The target, the bacterial large ribosomal subunit protein bL21: MYAVIKTGGKQYRVRQGQTLRIESLNLNEGDNVEFDQVLMVGEGESVTLGTPVVEGAKVAATVLGNGRGKKVTIIKFRRRKNKSRSKQGHRQNYTEVEITGISA

The starting binder, a nanobody: QVQLVESGGGMVQPGGSLRLSCAASGFTEEILFMSWVRRAPGKGPEWVSTIFWEDGTINYADSVKGRFTISRDNAKNTLYLQMNSLKPEDTALYYCAALYYDEDDIHWGQGTQVTVSS

Computed backbone of the complex, before any changes:
């Protein structure tokens, strides 16, 4: 069984037992979290699509920890003049979770 | 703005074949998955098949397994459904559905009619 969830403005395909990094949830290691914005559920050979979410579907996970991703460089151009740009280092905060269950 | 346009529907005899297409346009993000869903007269929607765009993972409903083949053309952002050995019970309005990475909701096309007359 797998699902597509939306959290932190992003979508993730997940299955039970999977670990993944998602947008930071400001939670602590060992915390349980439940995702209820489920856009799709796949069960063996069968798929249920959300309209907009799959009603009653939930994905349970346990927080493994939090961290920061690799630095990225963002180059911005000022509109109109194109005479200046800025360059800044940016790190993406994440929460790592383990999927403990998918219920539909 | 994302647009999905289905085509390829029509009338066919039992045992015949049709190929449906769904052209996706108006996007700036990558497709996560696309699906075919059908609605027969007097019935609710029935899921037919899904393909995940990046890795090509495919699923079929039991009712179409072995007869229908979902496929894609990444260069054209086009989804296909090859329908073989068609039966009267395959008669339905066939919808294309897509979820893009930056979108909150599944997008739906207008549908293309498939009629299998015995």
């Amino acid at each position: 069984m797998y699902a597509v969830i939306k959290t932190g403005g992003k979508q993730y395909r997940v299955r039970q037992g999977q670990t993944l990094r998602i947008e930071s949830l400001n939670l602590n290691e060992g915390d349980n979290v439940e995702f209820d914005q489920v856009l799709m559920v796949g069960e063996g050979e069968s798929v249920t699509l959300g309209t907009p979410v799959v009603e009653g579907a939930k994905v349970a996970a346990t927080v493994l920890g939090n961290g920061r991703g690799k630095k990225v460089t963002i180059i911005k151009f000022r509109r109109r003049k194109n005479k200046s740009r800025s360059k800044q280092g940016h790190r993406q905060n994440y929460t790592e979770v383990e999927i403990t269950g998918i219920s539909a | 703005q994302v647009q999905l346009v289905e085509s390829g529907g029509g009338m066919v005899q039992p045992g015949g074949s049709l190929r449906l297409s769904c052209a996706a346009s108006g996007f700036t993000e990558e497709i996560l998955f696309m699906s075919w869903v059908r609605r027969a007269p007097g019935k609710g929607p029935e899921w037919v098949s899904t393909i995940f765009w990046e890795d090509g993972t495919i699923n079929y409903a039991d009712s179409v397994k072995g007869r229908f083949t979902i496929s894609r053309d990444n260069a054209k952002n086009t989804l296909y459904l090859q329908m073989n050995s068609l039966k009267p019970e395959d008669t339905a309005l066939y919808y294309c559905a897509a979820l893009y990475y930056d979108e909150d909701d599944i997008h739906w096309g207008q549908g293309t009619q498939v009629t299998v007359s015995s």

The site lies mostly on the target's strands. Its V4, L39, M40, V47 and L49 offer a nonpolar surface, while Y2, K6, Q11 and R13 offer hydrogen bonds or positive charge. Numbering runs sequentially along each chain, without an antibody scheme. Every structure and effect on binding here comes from computation, not experiment. Each candidate is made from, and compared with, the best design so far, called the template.

Does F33->Y in CDR1 leave binding unchanged? No, predicted binding goes down. F33 rests against the target's V4, M40 and L49, whereas the tyrosine variant cannot be placed reliably. The added hydroxyl is probably costly to bury among nonpolar side chains.

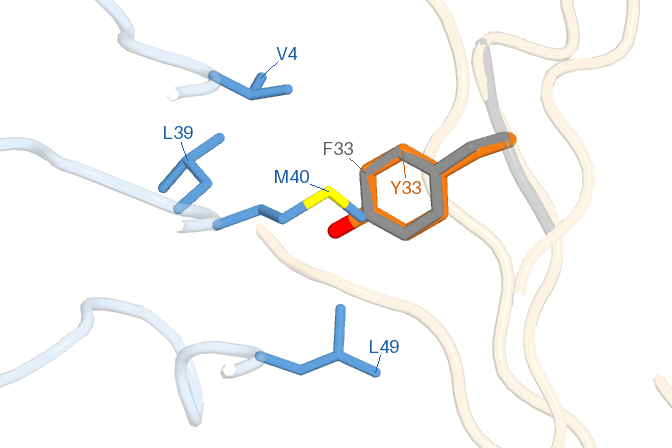
F33->Y, with the old side chain in gray, the new one in orange, and target V4, L39, M40 and L49 in blue. Here and below, any dashes link polar atoms that lie close in one sampled model; the text counts only contacts that most of the models share.

Is Y100->F in CDR3 beneficial, detrimental or neutral? Beneficial, by prediction, and this candidate becomes the template. Either ring only grazes target Q11, so the residue's own contacts do not explain the gain. Binder D104 acquires a backbone hydrogen bond with target K6, which may reflect a small adjustment of the loop.

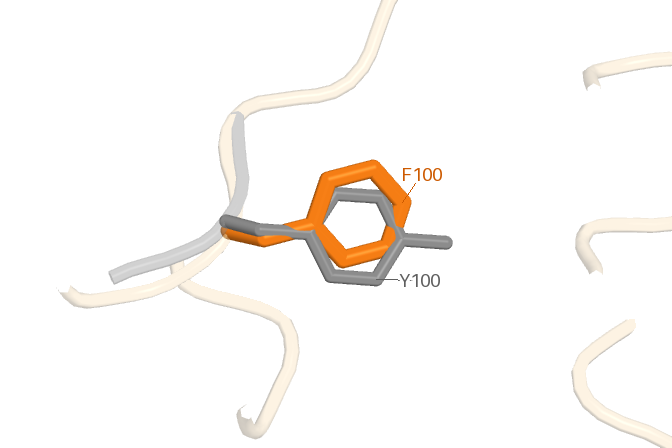
Y100->F, with no target residue near enough to draw.

What verdict describes the binding consequence of F52->R in CDR2? Decline, and the predicted drop is large. F52 lies against target Y2, R13 and M40; with arginine, no dependable complex emerges. Losing the ring and bringing a positive charge near R13 could both contribute.

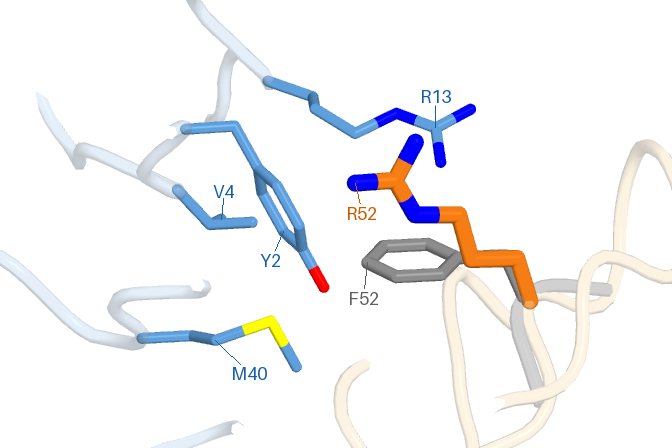
F52->R laid onto the template's pose, with target Y2, V4, R13 and M40.

Does E29->G in CDR1 leave binding unchanged? No, computed binding goes up, and the substitution is carried forward. Neither residue keeps a steady hold on the target, so contacts offer no explanation. Glycine removes a charge and frees the backbone, either of which might help indirectly.

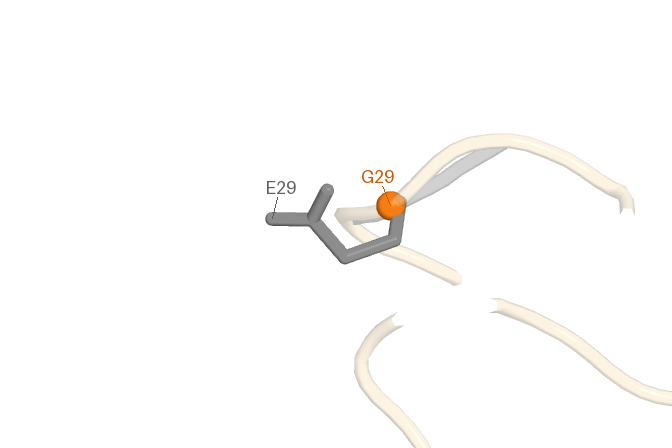
E29->G, with no target residue within drawing range.

Which label fits F33->A in CDR1 together with D104->M in CDR3: beneficial, detrimental or neutral? Beneficial in the model, and both enter the template. Alanine gives up the ring's contacts with target M40 and L49. Where D104 only brushes the target, M104 makes a backbone hydrogen bond with its K6 and leans on its G9.

Elsewhere, binder L99 gains target V4 and M40, and binder F100 gains a backbone hydrogen bond with target Q11. Binder F52 loses target V4, and binder D62 no longer sits near the like-charged target E45. The smaller alanine may let CDR3 settle closer, but neither substitution can be credited alone.

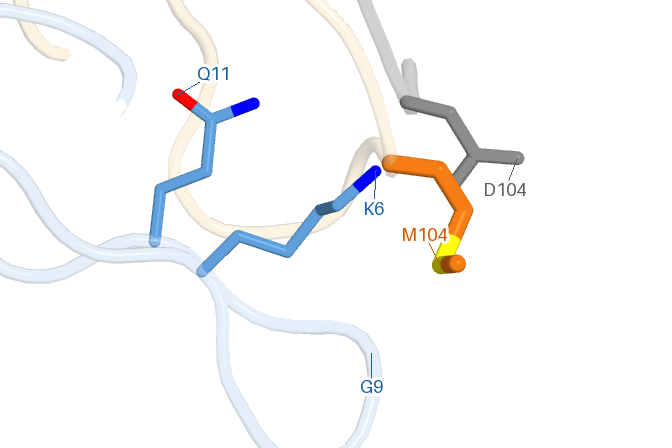
D104->M beside target K6, G9 and Q11.

Is binding the same after L32->F in CDR1? No, it is predicted to fall sharply. L32 fits against target V4 and Q11, and the variant has no trustworthy bound arrangement. Both residues are nonpolar, so the ring's bulk or shape is the likely problem.

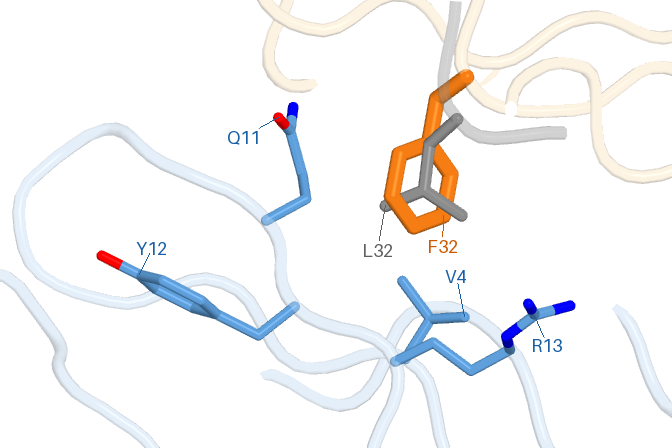
L32->F among target V4, Q11, Y12 and R13.

Is I106->P in CDR3 beneficial, detrimental or neutral? Strongly detrimental, as computed. I106 covers target L39, L49 and G50, but with proline the binder's placement becomes uncertain. Proline reaches less far and constrains the backbone, which could spoil that fit.

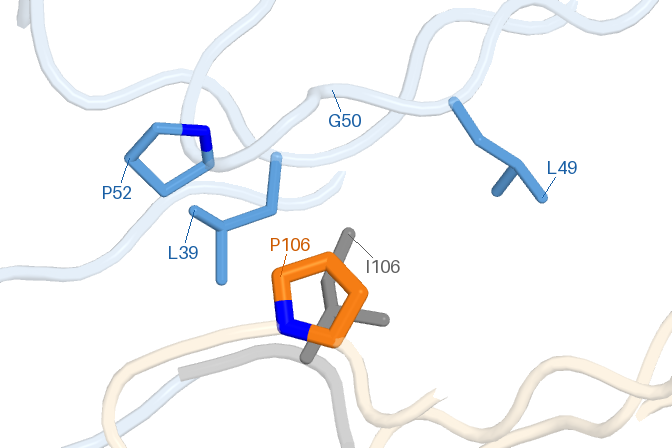
I106->P with target L39, L49, G50 and P52.

What follows from D105->Q in CDR3? Decline, predicted to be steep. D105 forms a salt bridge with target K6 and a backbone hydrogen bond with target Q11. The variant yields no reliable complex. Glutamine can still form hydrogen bonds, so the lost charge or extra length probably matters.

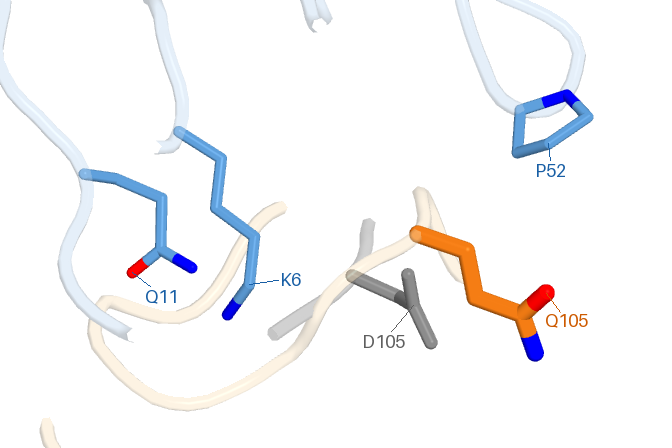
D105->Q near target K6, Q11 and P52.

Does F100->H in CDR3 leave binding unchanged? No, modelled binding goes far down. The backbone hydrogen bond with target Q11 survives, while binder M104 loses touch with target G9. That hardly accounts for so large a drop; perhaps the nonpolar ring supports the loop's shape better than histidine or tyrosine does.

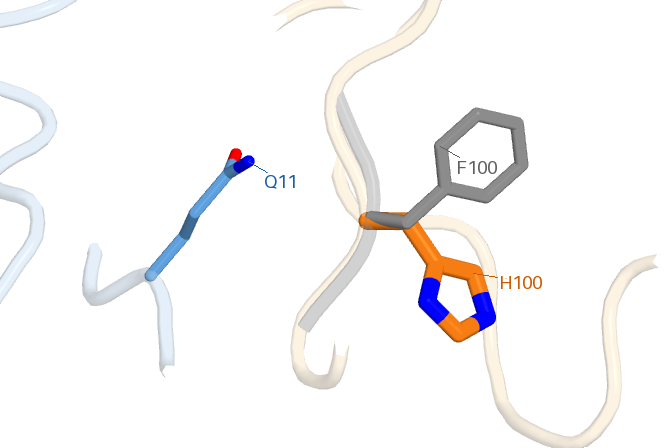
F100->H next to target Q11.

Which label suits D55->Q in CDR2: beneficial, detrimental or neutral? Detrimental, by a wide predicted margin. D55 makes a salt bridge with target R13, and the glutamine variant cannot be positioned with confidence. A neutral amide appears to be a poor substitute for the carboxylate.

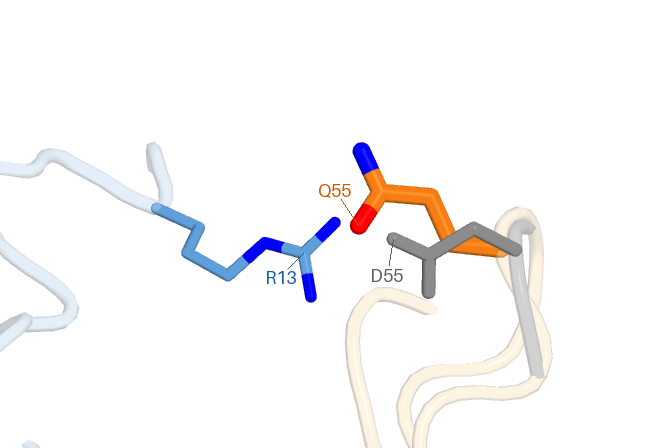
D55->Q laid onto the template's pose, with target R13.

What word sums up the effect of E103->L in CDR3? None, or nearly so in the prediction, and the template stays. Both residues make a backbone hydrogen bond with target Q11, which suggests why the side chain matters little. An added contact between binder M104 and target K6 brings no clear benefit.

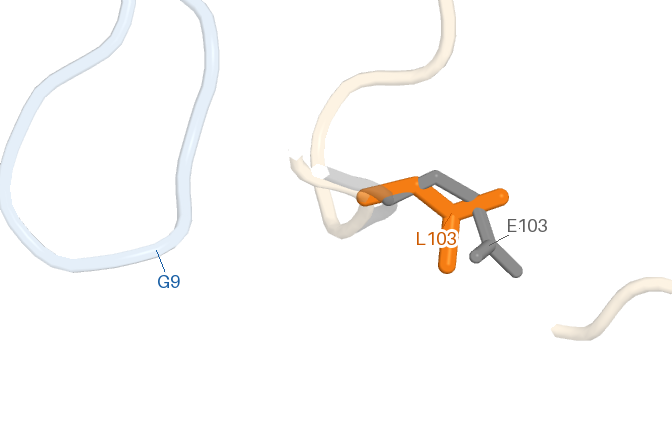
E103->L near target G9, with the template laid onto the candidate's pose.

Do D105->P and I106->V together in CDR3 leave binding unchanged? No, expected binding drops heavily. In the template these residues engage target K6, Q11, L39, L49 and G50; the variant has no dependable placement. Losing the aspartate may be enough, given D105->Q, but proline's rigidity and valine's shorter reach cannot be separated from it.

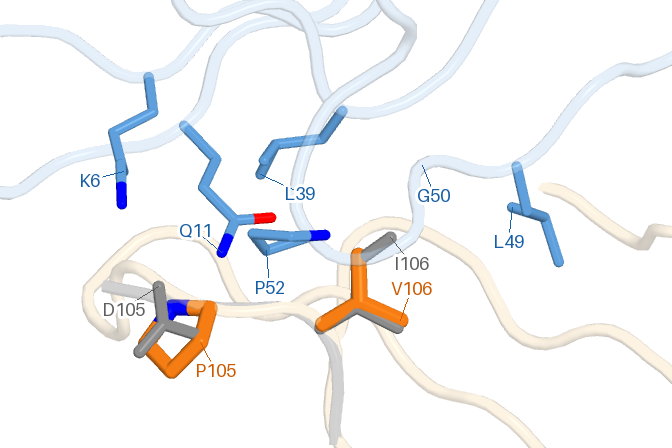
D105->P and I106->V laid onto the template's pose, with target K6, Q11, L39, L49, G50 and P52.

Is S35->I in CDR1 with M104->Y in CDR3 beneficial, detrimental or neutral? Detrimental, by prediction. I35 presses on target M40 and L49, which serine only skims. Y104 keeps the backbone hydrogen bond with target K6 and lies against that residue instead of G9. Binder T50 gains target M40, but binder N59 loses target V47, and binder D62 approaches the like-charged target E45. These costs may outweigh the added packing, though neither substitution is tested alone.

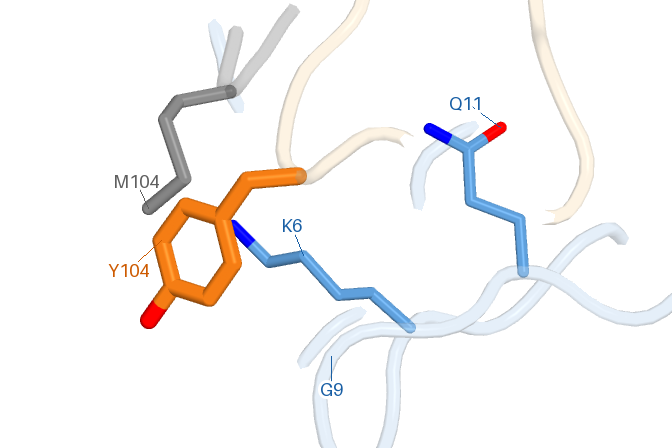
M104->Y beside target K6, G9 and Q11.

What verdict describes the consequence of L99->I in CDR3? Improvement, as modelled, and this candidate becomes the template. Both isomers contact target V4, L39 and M40. Binder M104 now also meets target K6, K10 and Q11, while binder L32 loses Q11. Branching nearer the backbone may position the rest of the loop more favorably.

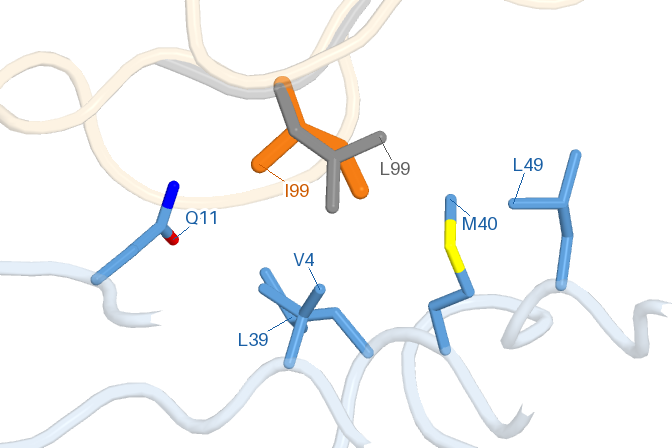
L99->I among target V4, Q11, L39, M40 and L49.

Is binding the same after T50->I and D55->Q in CDR2? No, it is computed to fall a long way. I50 turns glancing contacts with target M40 and V47 into close ones, but Q55 scarcely reaches target R13 and the salt bridge is gone. Binder N59 also loses target V47, and binder I99 loses target V4 and L39. D55->Q alone is already damaging in an earlier template, so the effect of I50 remains unknown.

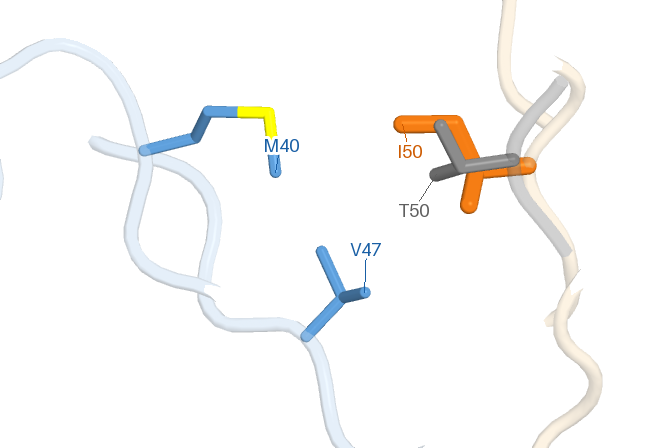
T50->I with target M40 and V47.

Is I106->L in CDR3 beneficial, detrimental or neutral? Severely detrimental in the model. Leucine keeps target G50 but loses L39 and L49. Binder M104 loses target K10 and Q11, and a new contact between binder W47 and target L49 does not compensate. Since the isomers match in size, the position of the branch seems decisive.

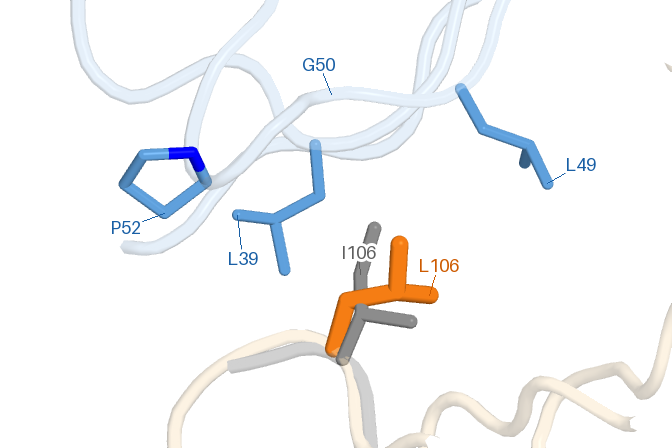
I106->L with target L39, L49, G50 and P52.

What is the effect of Y101->T with E103->L in CDR3? None to speak of, by prediction, so neither is kept. Position 101 still bonds backbone to backbone with target Q11, and position 103 keeps its backbone hydrogen bond there, plausibly explaining the tolerance. Binder T50, F52 and I99 gain contacts with target M40, V4 and Q11, respectively, without evident benefit.

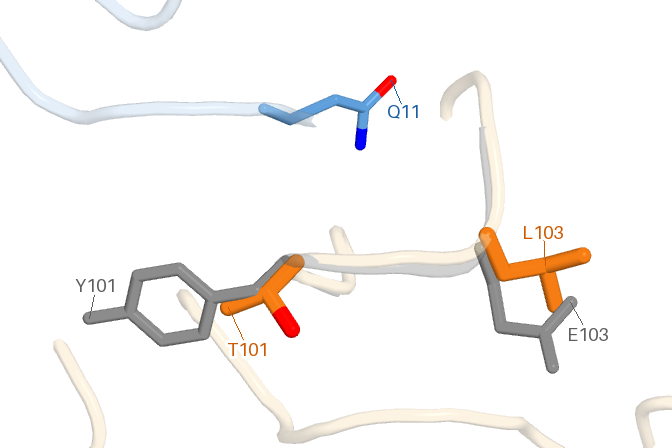
Y101->T and E103->L around target Q11.

Does F52->Y in CDR2 leave binding unchanged? No, predicted binding goes far down. F52 nestles against target Y2, R13 and M40, whereas the tyrosine variant finds no reliable arrangement. Taken with F52->R, this suggests the spot has little room for extra length or polarity.

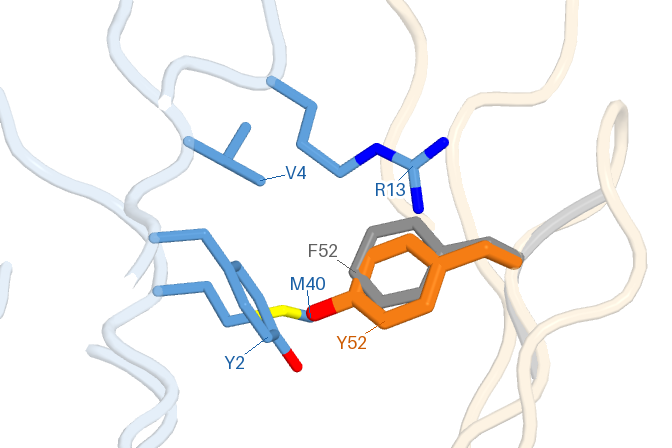
F52->Y laid onto the template's pose, with target Y2, V4, R13 and M40.

The best design overall carries E29->G, F33->A, L99->I, Y100->F and D104->M, and is predicted to bind far better than the start: QVQLVESGGGMVQPGGSLRLSCAASGFTGEILAMSWVRRAPGKGPEWVSTIFWEDGTINYADSVKGRFTISRDNAKNTLYLQMNSLKPEDTALYYCAAIFYDEMDIHWGQGTQVTVSS

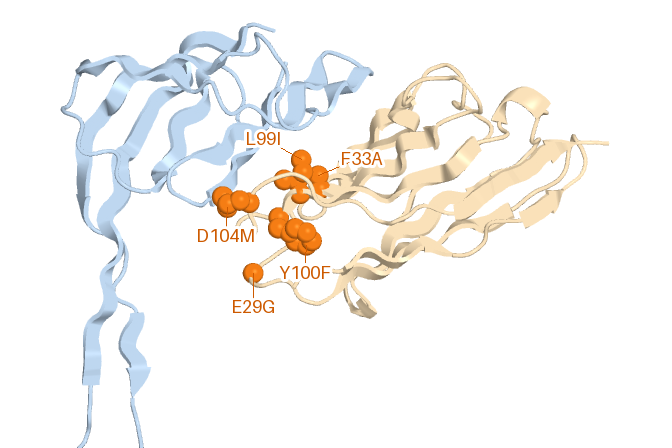
The final complex, with the target in pale blue, the binder in pale orange, and side chains that differ from the start as orange spheres.

Against this target, the predictions favor closely fitted nonpolar side chains: binder L32 against target V4 and Y12, F52 against target Y2, R13 and M40, I99 against target V4, L39 and M40, and I106 against target L39, L49 and G50. Isoleucine outranks leucine at both 99 and 106. They also favor aspartates at binder positions 55 and 105, paired with target R13 and K6. Further salt bridges, from binder K65 to target E45 and binder D102 to target K10, are modelled but not probed by substitution.

CDR3 holds target Q11 through backbone hydrogen bonds, with some side-chain freedom at binder positions 101 and 103 but a preference for phenylalanine at 100. The binder's G29 is favored, as are its A33 and M104 as a pair. The predictions argue against polar groups at binder positions 33, 52 and 100, a bulky ring at 32, proline at 106, and neutralizing either key aspartate. Extra nonpolar contact is no assurance of better predicted binding when existing contacts are lost along the way.